# Nanobody variants against a Halothiobacillus thioredoxin family protein

Target, a thioredoxin family protein from Halothiobacillus sp.: MGNGFYPDEWANVELKHLMQGSTLKQQTMDELKAAHPALFVLFGGIHCGVCQVIKPKLETLLSKNFPDIAFVYFDCEQHPDICGQSRVFSLPTIRFFLEGQLSLEKSRVFSLKELAQDIDRLYRLWHQ

Starting nanobody (both chains are numbered sequentially): EVQLVESGGGLVQAGGSLRLSCVASGITLERSSIAWYRQPPGNERDWVATIYRERTRYADSVKGRFTVSRDNAKNTLYLQMNSLEPEDTATYYCWDHRNKIWGQGTLVTVSS

This is the structural model for those sequences.
């Protein structure tokens, strides 16, 4: 039984400690990249139909096949500050970081099958 | 079953030092991504440090003062805390990324 811990789902990292008022702290992405050796970020929005379809599929894919990868979802309508700071110009956008370095980026239209293959290749190389 | 147990917390004066331990069972820490987090009174948990294989990373607020190390034979993770400040007062937790398991926590109180 957890002692007041926040994440009860692998697919979303709790963001409350990164908040300052109604906005995310300026160093949020730097802290996330430092705290998580393997970090997968999905930028989306509630009014982005594609984002709403792929978010649960990505949650399942990552939790099932890549348990060491932390998954973070940012709703750019709820958190426009982080999407602006991250220079996100289209939705969905995914970015995969290994050891703080951007290793994979895809936007708008991409195959989840090809994405899973790319993640698998990078994940295996990272463990080697 | 995976279990993490923290210990070593207590009351310490500002400027002092303290070493926390996190004993793991059900996993091998050497091959795991394990982190220290802390929860100040009335606040959310904050990331402190992460160790993965031979690489360590620290939050800016503790860099240079805190050191993570691992004893693989004892399957134990340590957090050496030096130059403690009242702002370091918190309950400190281990976190295993793979199994999404928290320890029970150990309280550190830094008095001025």
């Amino acid at each position: 039984m957890g002692n007041g811990f926040y994440p009860d789902e692998w697919a979303n990292v709790e963001l409350k400690h990164l908040m300052q008022g109604s906005t995310l702290k300026q160093q949020t992405m730097d802290e996330l990249k430092a705290a998580h050796p393997a970090l997968f970020v999905l930028f989306g929005g509630i009014h982005c139909g594609v984002c709403q379809v792929i978010k649960p599929k990505l949650e399942t894919l990552l939790s099932k096949n890549f348990p060491d990868i932390a998954f973070v979802y940012f709703d750019c309508e709820q958190h426009p500050d982080i999407c602006g700071q991250s220079r996100v110009f289209s939705l969905p956008t995914i970015r995969f970081f290994l050891e703080g370095q951007l290793s994979l980026e895809k936007s708008r239209v991409f195959s989840l099958k090809e994405l899973a293959q790319d993640i698998d290749r990078l994940y295996r190389l990272w463990h080697q | 079953e995976v279990q993490l147990v923290e210990s070593g917390g207590g009351l310490v004066q500002a400027g002092g030092s303290l070493r926390l331990s996190c004993v793991a069972s059900g996993i091998t820490l050497e091959r795991s991504s394990i982190a220290w987090y802390r929860q100040p009174p009335g606040n959310e948990r904050d990331w402190v440090a992460t160790i993965y294989r031979e690489r360590t990373r620290y939050a800016d607020s503790v860099k240079g003062r805190f050191t993570v190390s691992r004893d693989n034979a004892k399957n134990t993770l340590y957090l050496q805390m030096n130059s403690l400040e009242p702002e370091d007062t918190a309950t400190y937790y281990c976190w295993d990324h793979r199994n999404k398991i928290w320890g029970q926590g150990t309280l550190v109180t830094v008095s001025s």

All structures and outcomes here are computed predictions, not experimental measurements.

## Variant 1

The nanobody's CDR3 takes alanine in place of Arg98, which forms a salt bridge with target Asp68, and methionine in place of Lys100, which has no lasting target contact. This variant is predicted to bind much more loosely, so the starting design remains the current lead. The complex cannot be modelled reliably. Losing the salt bridge may contribute, but the mutations are not separated.

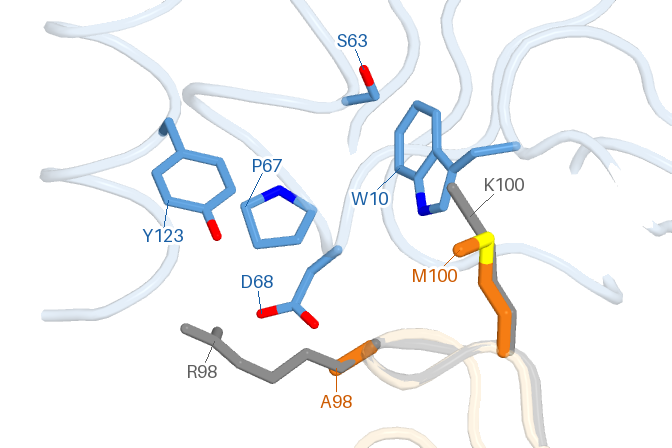
Ala98 and Met100 overlaid on the earlier pose near target Pro67 and Asp68, with old side chains gray, new ones orange and target residues blue. The close-ups each come from a single predicted structure, whose polar contacts are dashed; the text follows the consensus of the predictions, so the two can differ.

## Variant 2

CDR2 takes serine in place of Thr50 and glycine in place of Tyr52. Both original residues rest against target Pro37; Thr50 also hydrogen-bonds to the target's Ala35 backbone, while Tyr52 contacts Trp126 and hydrogen-bonds to His127. As far as predicted binding goes, the pair is strongly detrimental and is dropped. No dependable pose emerges. The smaller residues plausibly leave too little surface to cover Pro37 and Trp126.

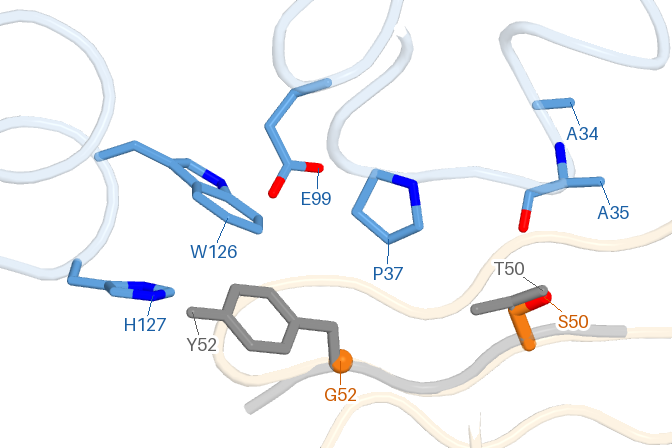
Ser50 and Gly52 overlaid on the earlier pose near target Ala35, Pro37, Trp126 and His127.

## Variant 3

This variant has lysine in place of CDR2 Arg55, which forms a salt bridge with target Glu99, and glutamine in place of CDR3 His97, which only grazes target His36 and Pro67. Binding-wise, it is predicted to be improved, and it becomes the current lead.

Lys55 hardly reaches Glu99, but Gln97 lies against target Asp68 and Ala70 and hydrogen-bonds to the Ile69 backbone. A flexible amide may suit this exposed backbone better than a ring, although neither mutation is tested alone.

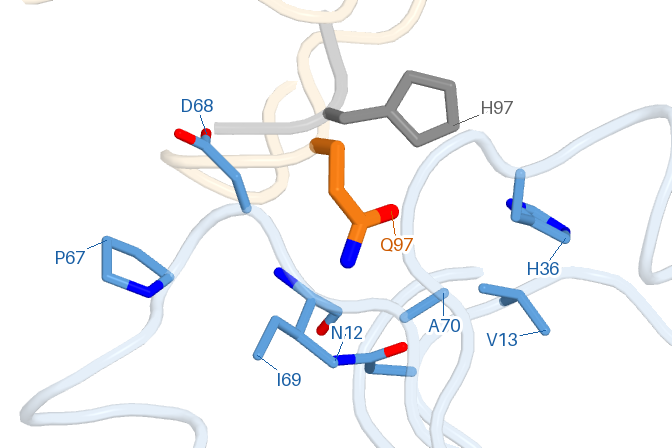
Gln97 in place of histidine, near target Asp68, Ile69 and Ala70.

## Variant 4

CDR3 takes leucine in place of Arg98, which now lies along target Pro67 and Asp68 and pairs with the latter's charge. The mutation probably impairs binding in the model and is not kept.

Leu98 touches the same residues but cannot form the salt bridge, the likely cost. The nanobody also shifts: its Gln97 leaves target Ala70, while framework Tyr37 and Glu44 gain contacts around target Leu24.

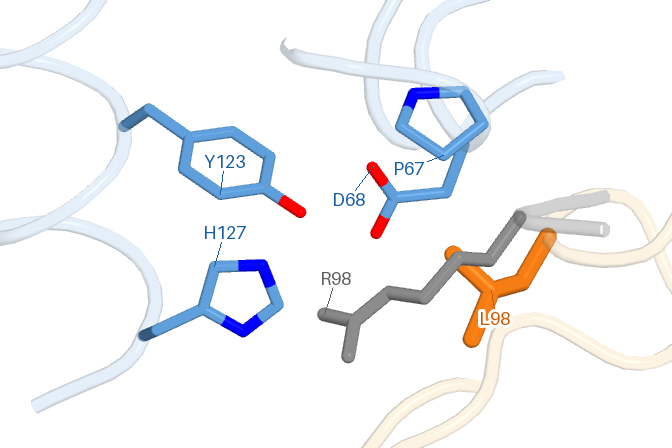
Leu98 in place of arginine, beside target Pro67 and Asp68.

## Variant 5

CDR2 takes asparagine in place of Arg57, which touches target Ala34 and forms a salt bridge with Glu99. Under this mutation, predicted binding is much better, and the variant becomes the current lead.

Asn57 gives up the salt bridge, stays against Ala34 and hydrogen-bonds to its backbone. The pose shifts, bringing nanobody Ser33, Tyr37 and Glu44 against target Pro37, Leu24 and Thr23, respectively, while Tyr52 loses contact with target His127. Removing the long arginine may let the whole nanobody settle more favorably.

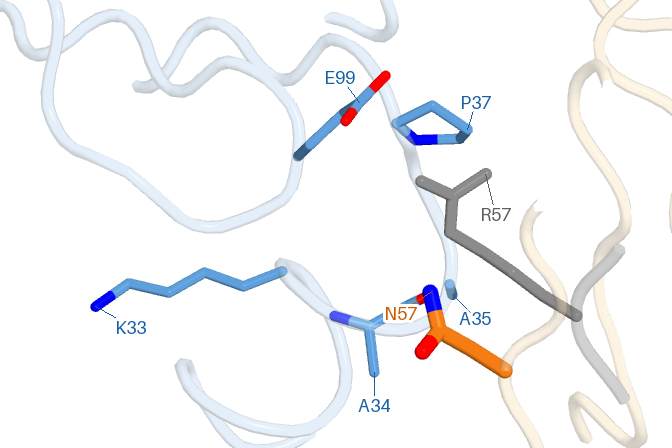
Asn57 in place of arginine, with target Ala34, Ala35 and Glu99.

## Variant 6

This variant has glutamine in place of CDR1 Ile34, which makes no consistent target contact, and arginine in place of CDR2 Tyr52, which rests on target Pro37 and Trp126 and hydrogen-bonds to the Trp126 backbone. It is predicted to bind more tightly, and both mutations enter the current lead.

Arg52 preserves those interactions and adds a salt bridge with target Glu99, while Gln34 stays off the interface. Arginine's long stem and charged tip seem suited to a nonpolar patch bordered by an acid, though a contribution from Gln34 cannot be excluded.

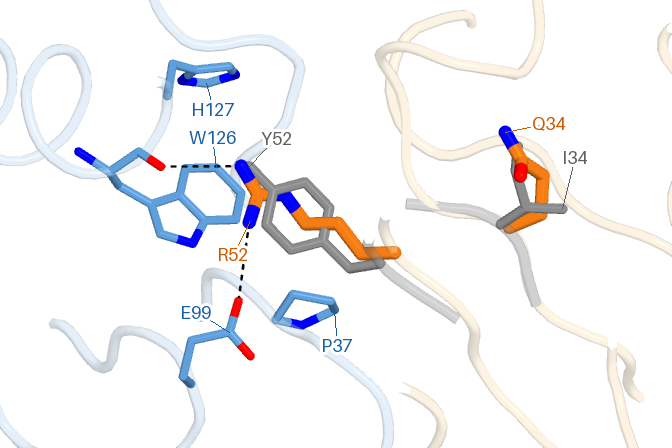
The Arg52 and Gln34 mutations, with target Pro37, Glu99 and Trp126.

## Variant 7

Here the nanobody has glutamine in place of CDR1 Arg31, which brushes target Asp68, and phenylalanine in place of CDR3 Gln97, which hydrogen-bonds to the target backbone at Pro67 and Ile69 and touches Asp68 and Ala70. As far as predicted binding goes, the pair is detrimental, and the current lead stands.

Gln31 makes no lasting contact, Phe97 lies against target His36 and Pro37 instead, and nanobody Lys55 gains contact with target Glu99. The ring cannot replace the amide's hydrogen bonds, which may explain the decline.

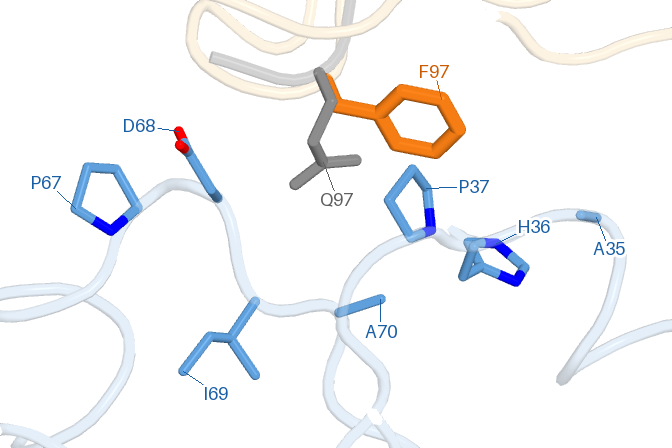
Phe97 in place of glutamine, among target His36, Pro37, Pro67 and Ile69.

## Variant 8

The mutations are glutamine in place of Arg52, the partner of target Pro37, Glu99 and Trp126, and alanine in place of Lys100, which now hydrogen-bonds to the target's Pro67 backbone. Binding-wise, the variant is predicted to be severely impaired and is set aside.

Gln52 still covers Pro37 and Trp126 but loses the salt bridge and backbone hydrogen bond. Ala100 merely skims target Leu18. Nanobody Arg53 also loses its bond to the target's Gln128 backbone, though Arg45 gains contact with target Leu24. The polar losses probably add up.

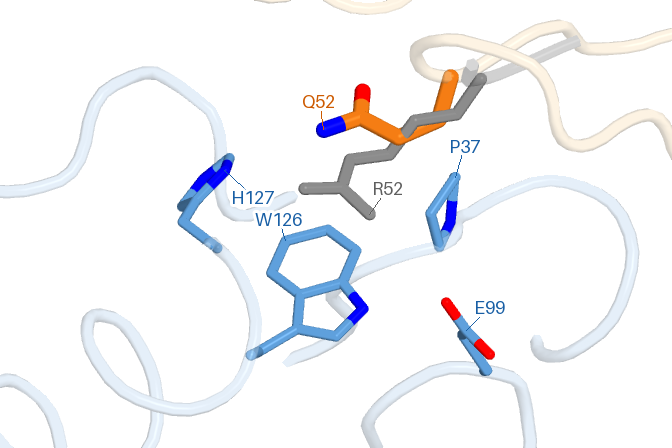
Gln52 in place of arginine, near target Pro37, Glu99 and Trp126.

## Variant 9

CDR3 takes isoleucine in place of Gln97 and glycine in place of Arg98, residues that together engage the target from Pro67 to Ala70. The pair probably impairs binding greatly in the model, and the current lead is retained.

The nanobody can no longer be placed with confidence. Neither replacement has a polar side chain, so losing both the backbone hydrogen bonds and the Asp68 salt bridge is a plausible cause.

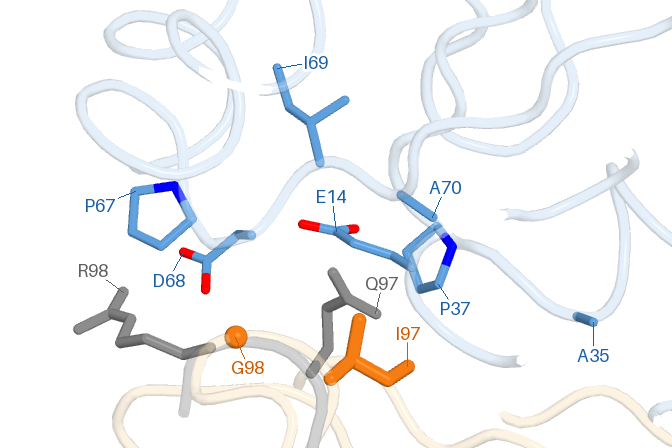
Ile97 and Gly98 overlaid on the earlier pose beside target Pro67, Asp68, Ile69 and Ala70.

## Variant 10

CDR2 takes alanine in place of Arg52, which spans target Pro37, Trp126 and Glu99. Under this mutation, predicted binding is worse, so arginine stays.

Ala52 reaches only Pro37, and nanobody Ser33 loses its own contact with that proline. This single mutation shows that the side chain matters in the model, presumably for both its reach and its charge.

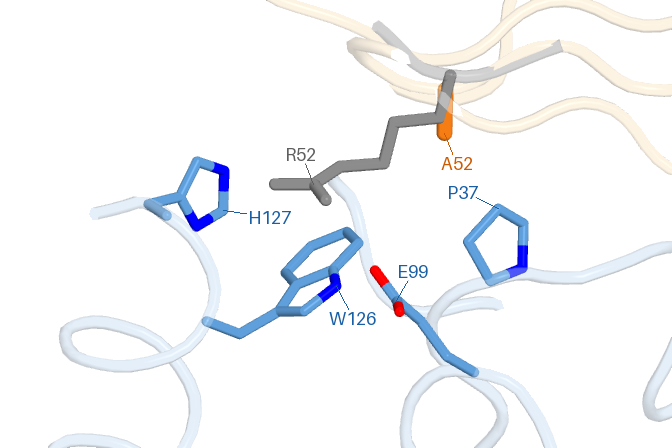
Ala52 in place of arginine, with target Pro37, Glu99 and Trp126.

## Variant 11

CDR1 takes asparagine in place of Ser32, which makes only glancing contact with target Asp68. The variant is predicted to bind about as well as the current lead and does not replace it. Asn32 has no persistent target contact, suggesting that the serine's light touch contributes little.

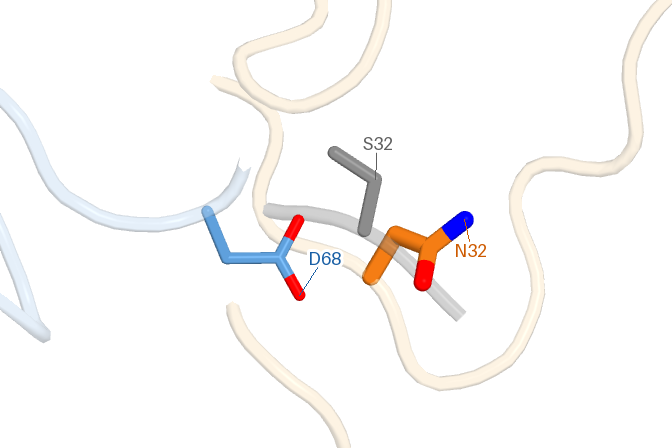
Asn32 in place of serine, near target Asp68.

## Variant 12

This variant has histidine in place of Thr50, which sits against target Ala35 and Pro37 and hydrogen-bonds to the Ala35 backbone, and leucine in place of Lys100, which hydrogen-bonds to the target's Pro67 backbone. As far as predicted binding goes, the pair is highly detrimental and is discarded.

The modelled arrangement is too uncertain to give contacts. Histidine may crowd the threonine's site, and leucine cannot supply lysine's hydrogen bond; either or both could be responsible.

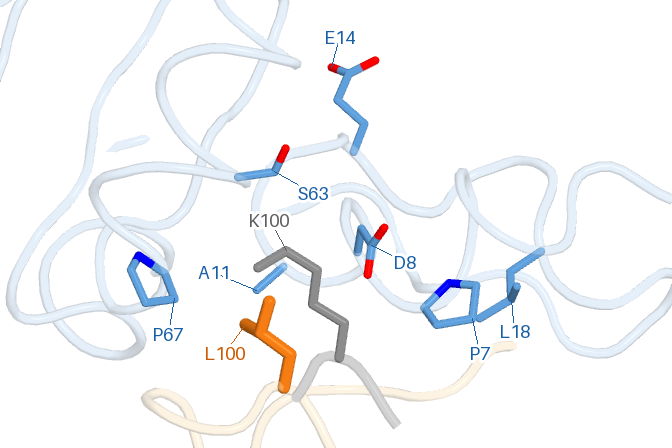
Leu100 in place of lysine, near target Glu14, Leu18 and Pro67.

## Variant 13

CDR1 takes proline in place of Ser32, at the fringe of target Asp68, and arginine in place of Ser33, which rests on target Pro37. Binding-wise, the variant is predicted to be heavily impaired and is not carried forward.

Pro32 still only grazes Asp68. Arg33 forms a salt bridge with target Glu14 and hydrogen-bonds to His36 and the Ala35 backbone. However, nanobody Arg52 loses its bond to target Trp126, Gln97 trades its Pro67 backbone bond for one to Asp68, and Arg98 no longer lies against Asp68. The bulky arginine or rigid proline may disturb neighbors that matter more than the new contacts.

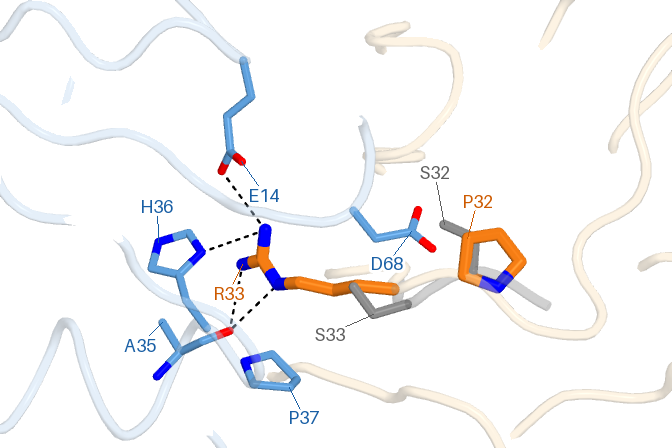
Pro32 and Arg33 in place of serines, with target Glu14, Ala35, His36, Pro37 and Asp68.

## Variant 14

The nanobody takes asparagine in place of both Ser32, which skims target Asp68, and Arg98, which contacts target Pro67 and forms the Asp68 salt bridge. The pair probably impairs binding in the model, leaving the current lead unchanged.

Asn32 is off the interface, Asn98 touches Asp68 without a charge pair, and nanobody Ser33 leaves target Pro37. Since Asn32 alone is about neutral, position 98 is the likely cause. As with leucine there, contact alone seems not to replace the positive charge.

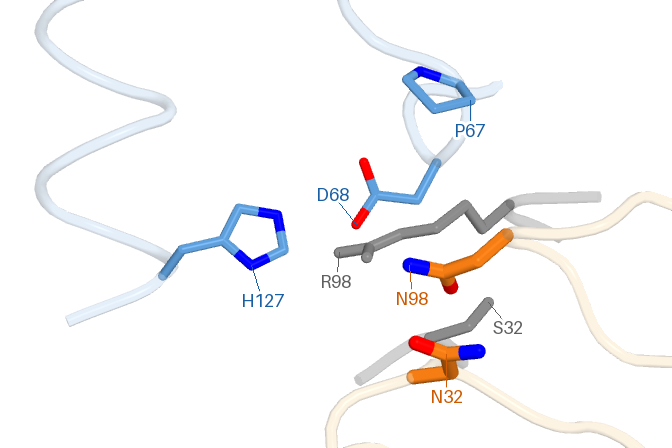
Asn32 and Asn98, with target Pro67, Asp68 and His127.

## Variant 15

CDR2 takes asparagine in place of Thr50, the partner of target Ala35 and Pro37, and lysine in place of Arg53, which hydrogen-bonds to the target backbone at His127 and Gln128. Under these mutations, predicted binding is worse, and neither is kept.

Asn50 hydrogen-bonds to the Ala34 and Ala35 backbones but leaves Pro37, while Lys53 only brushes the target's C-terminus. Nanobody Ser33 also loses Pro37, and Asn57 loses its bond to target Ala34. Poorer coverage of the proline and the missing arginine bonds could both contribute.

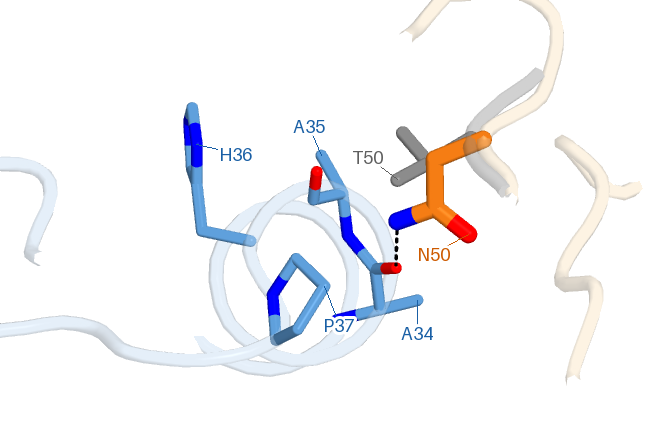
Asn50 in place of threonine, beside target Ala34, Ala35 and Pro37.

## Variant 16

CDR2 takes glycine in place of Asn57, which touches target Ala34 and hydrogen-bonds to its backbone. The variant is predicted to bind much like the current lead, which is retained.

Gly57 has only faint contact with Ala34. The hydrogen bond therefore appears dispensable, and the large gain in variant 5 more likely comes from removing arginine than from adding an amide.

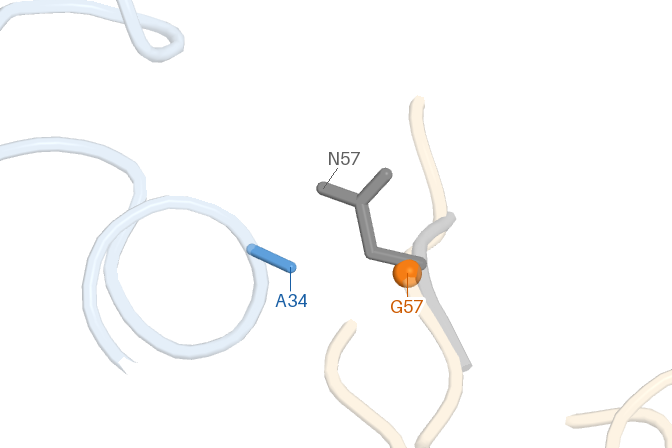
Gly57 in place of asparagine, next to target Ala34.

## The resulting design

The best design is variant 6, carrying Gln34, Arg52, Lys55, Asn57 and Gln97. It has a confidently modelled interface and is predicted to bind much better than the starting nanobody.

Final sequence: EVQLVESGGGLVQAGGSLRLSCVASGITLERSSQAWYRQPPGNERDWVATIRREKTNYADSVKGRFTVSRDNAKNTLYLQMNSLEPEDTATYYCWDQRNKIWGQGTLVTVSS

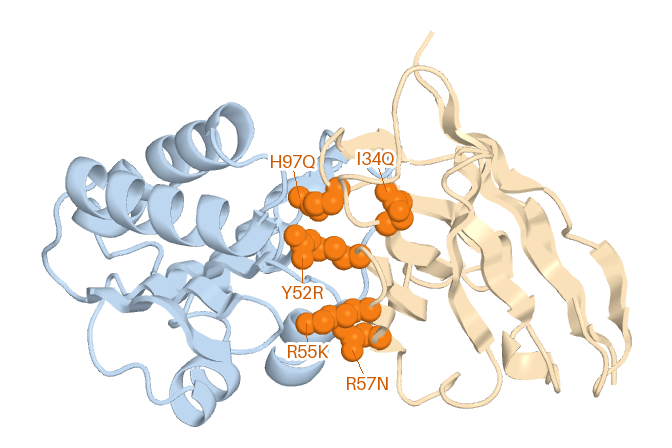
The final complex, with the target pale blue, the nanobody pale orange and side chains that differ from the start as orange spheres.

## What the target wants

In CDR2, the predictions favor a long, positive side chain at position 52, covering target Pro37 and Trp126 while reaching Glu99. They favor a small residue at 57 beside target Ala34, even at the cost of a salt bridge. Thr50 against target Ala35 and Pro37, and Arg53 at the target's C-terminal backbone, look worth keeping, though both are changed only in pairs.

In CDR3, they favor arginine at 98 opposite target Asp68. With less direct evidence, they favor hydrogen-bond donors, Gln97 and Lys100, for the target backbone at Pro67 and Ile69. The framework adds untested contacts along target Leu18 to Lys25 and, through Trp47, at Ala34 and Ala35.

The predictions disfavor uncharged residues at 98, trimming Arg52, arginine at 57, and combinations that put nonpolar side chains at 97 or 100. Position 32 tolerates asparagine, but Pro32 with Arg33 fares poorly: new contacts need not help when established ones are displaced.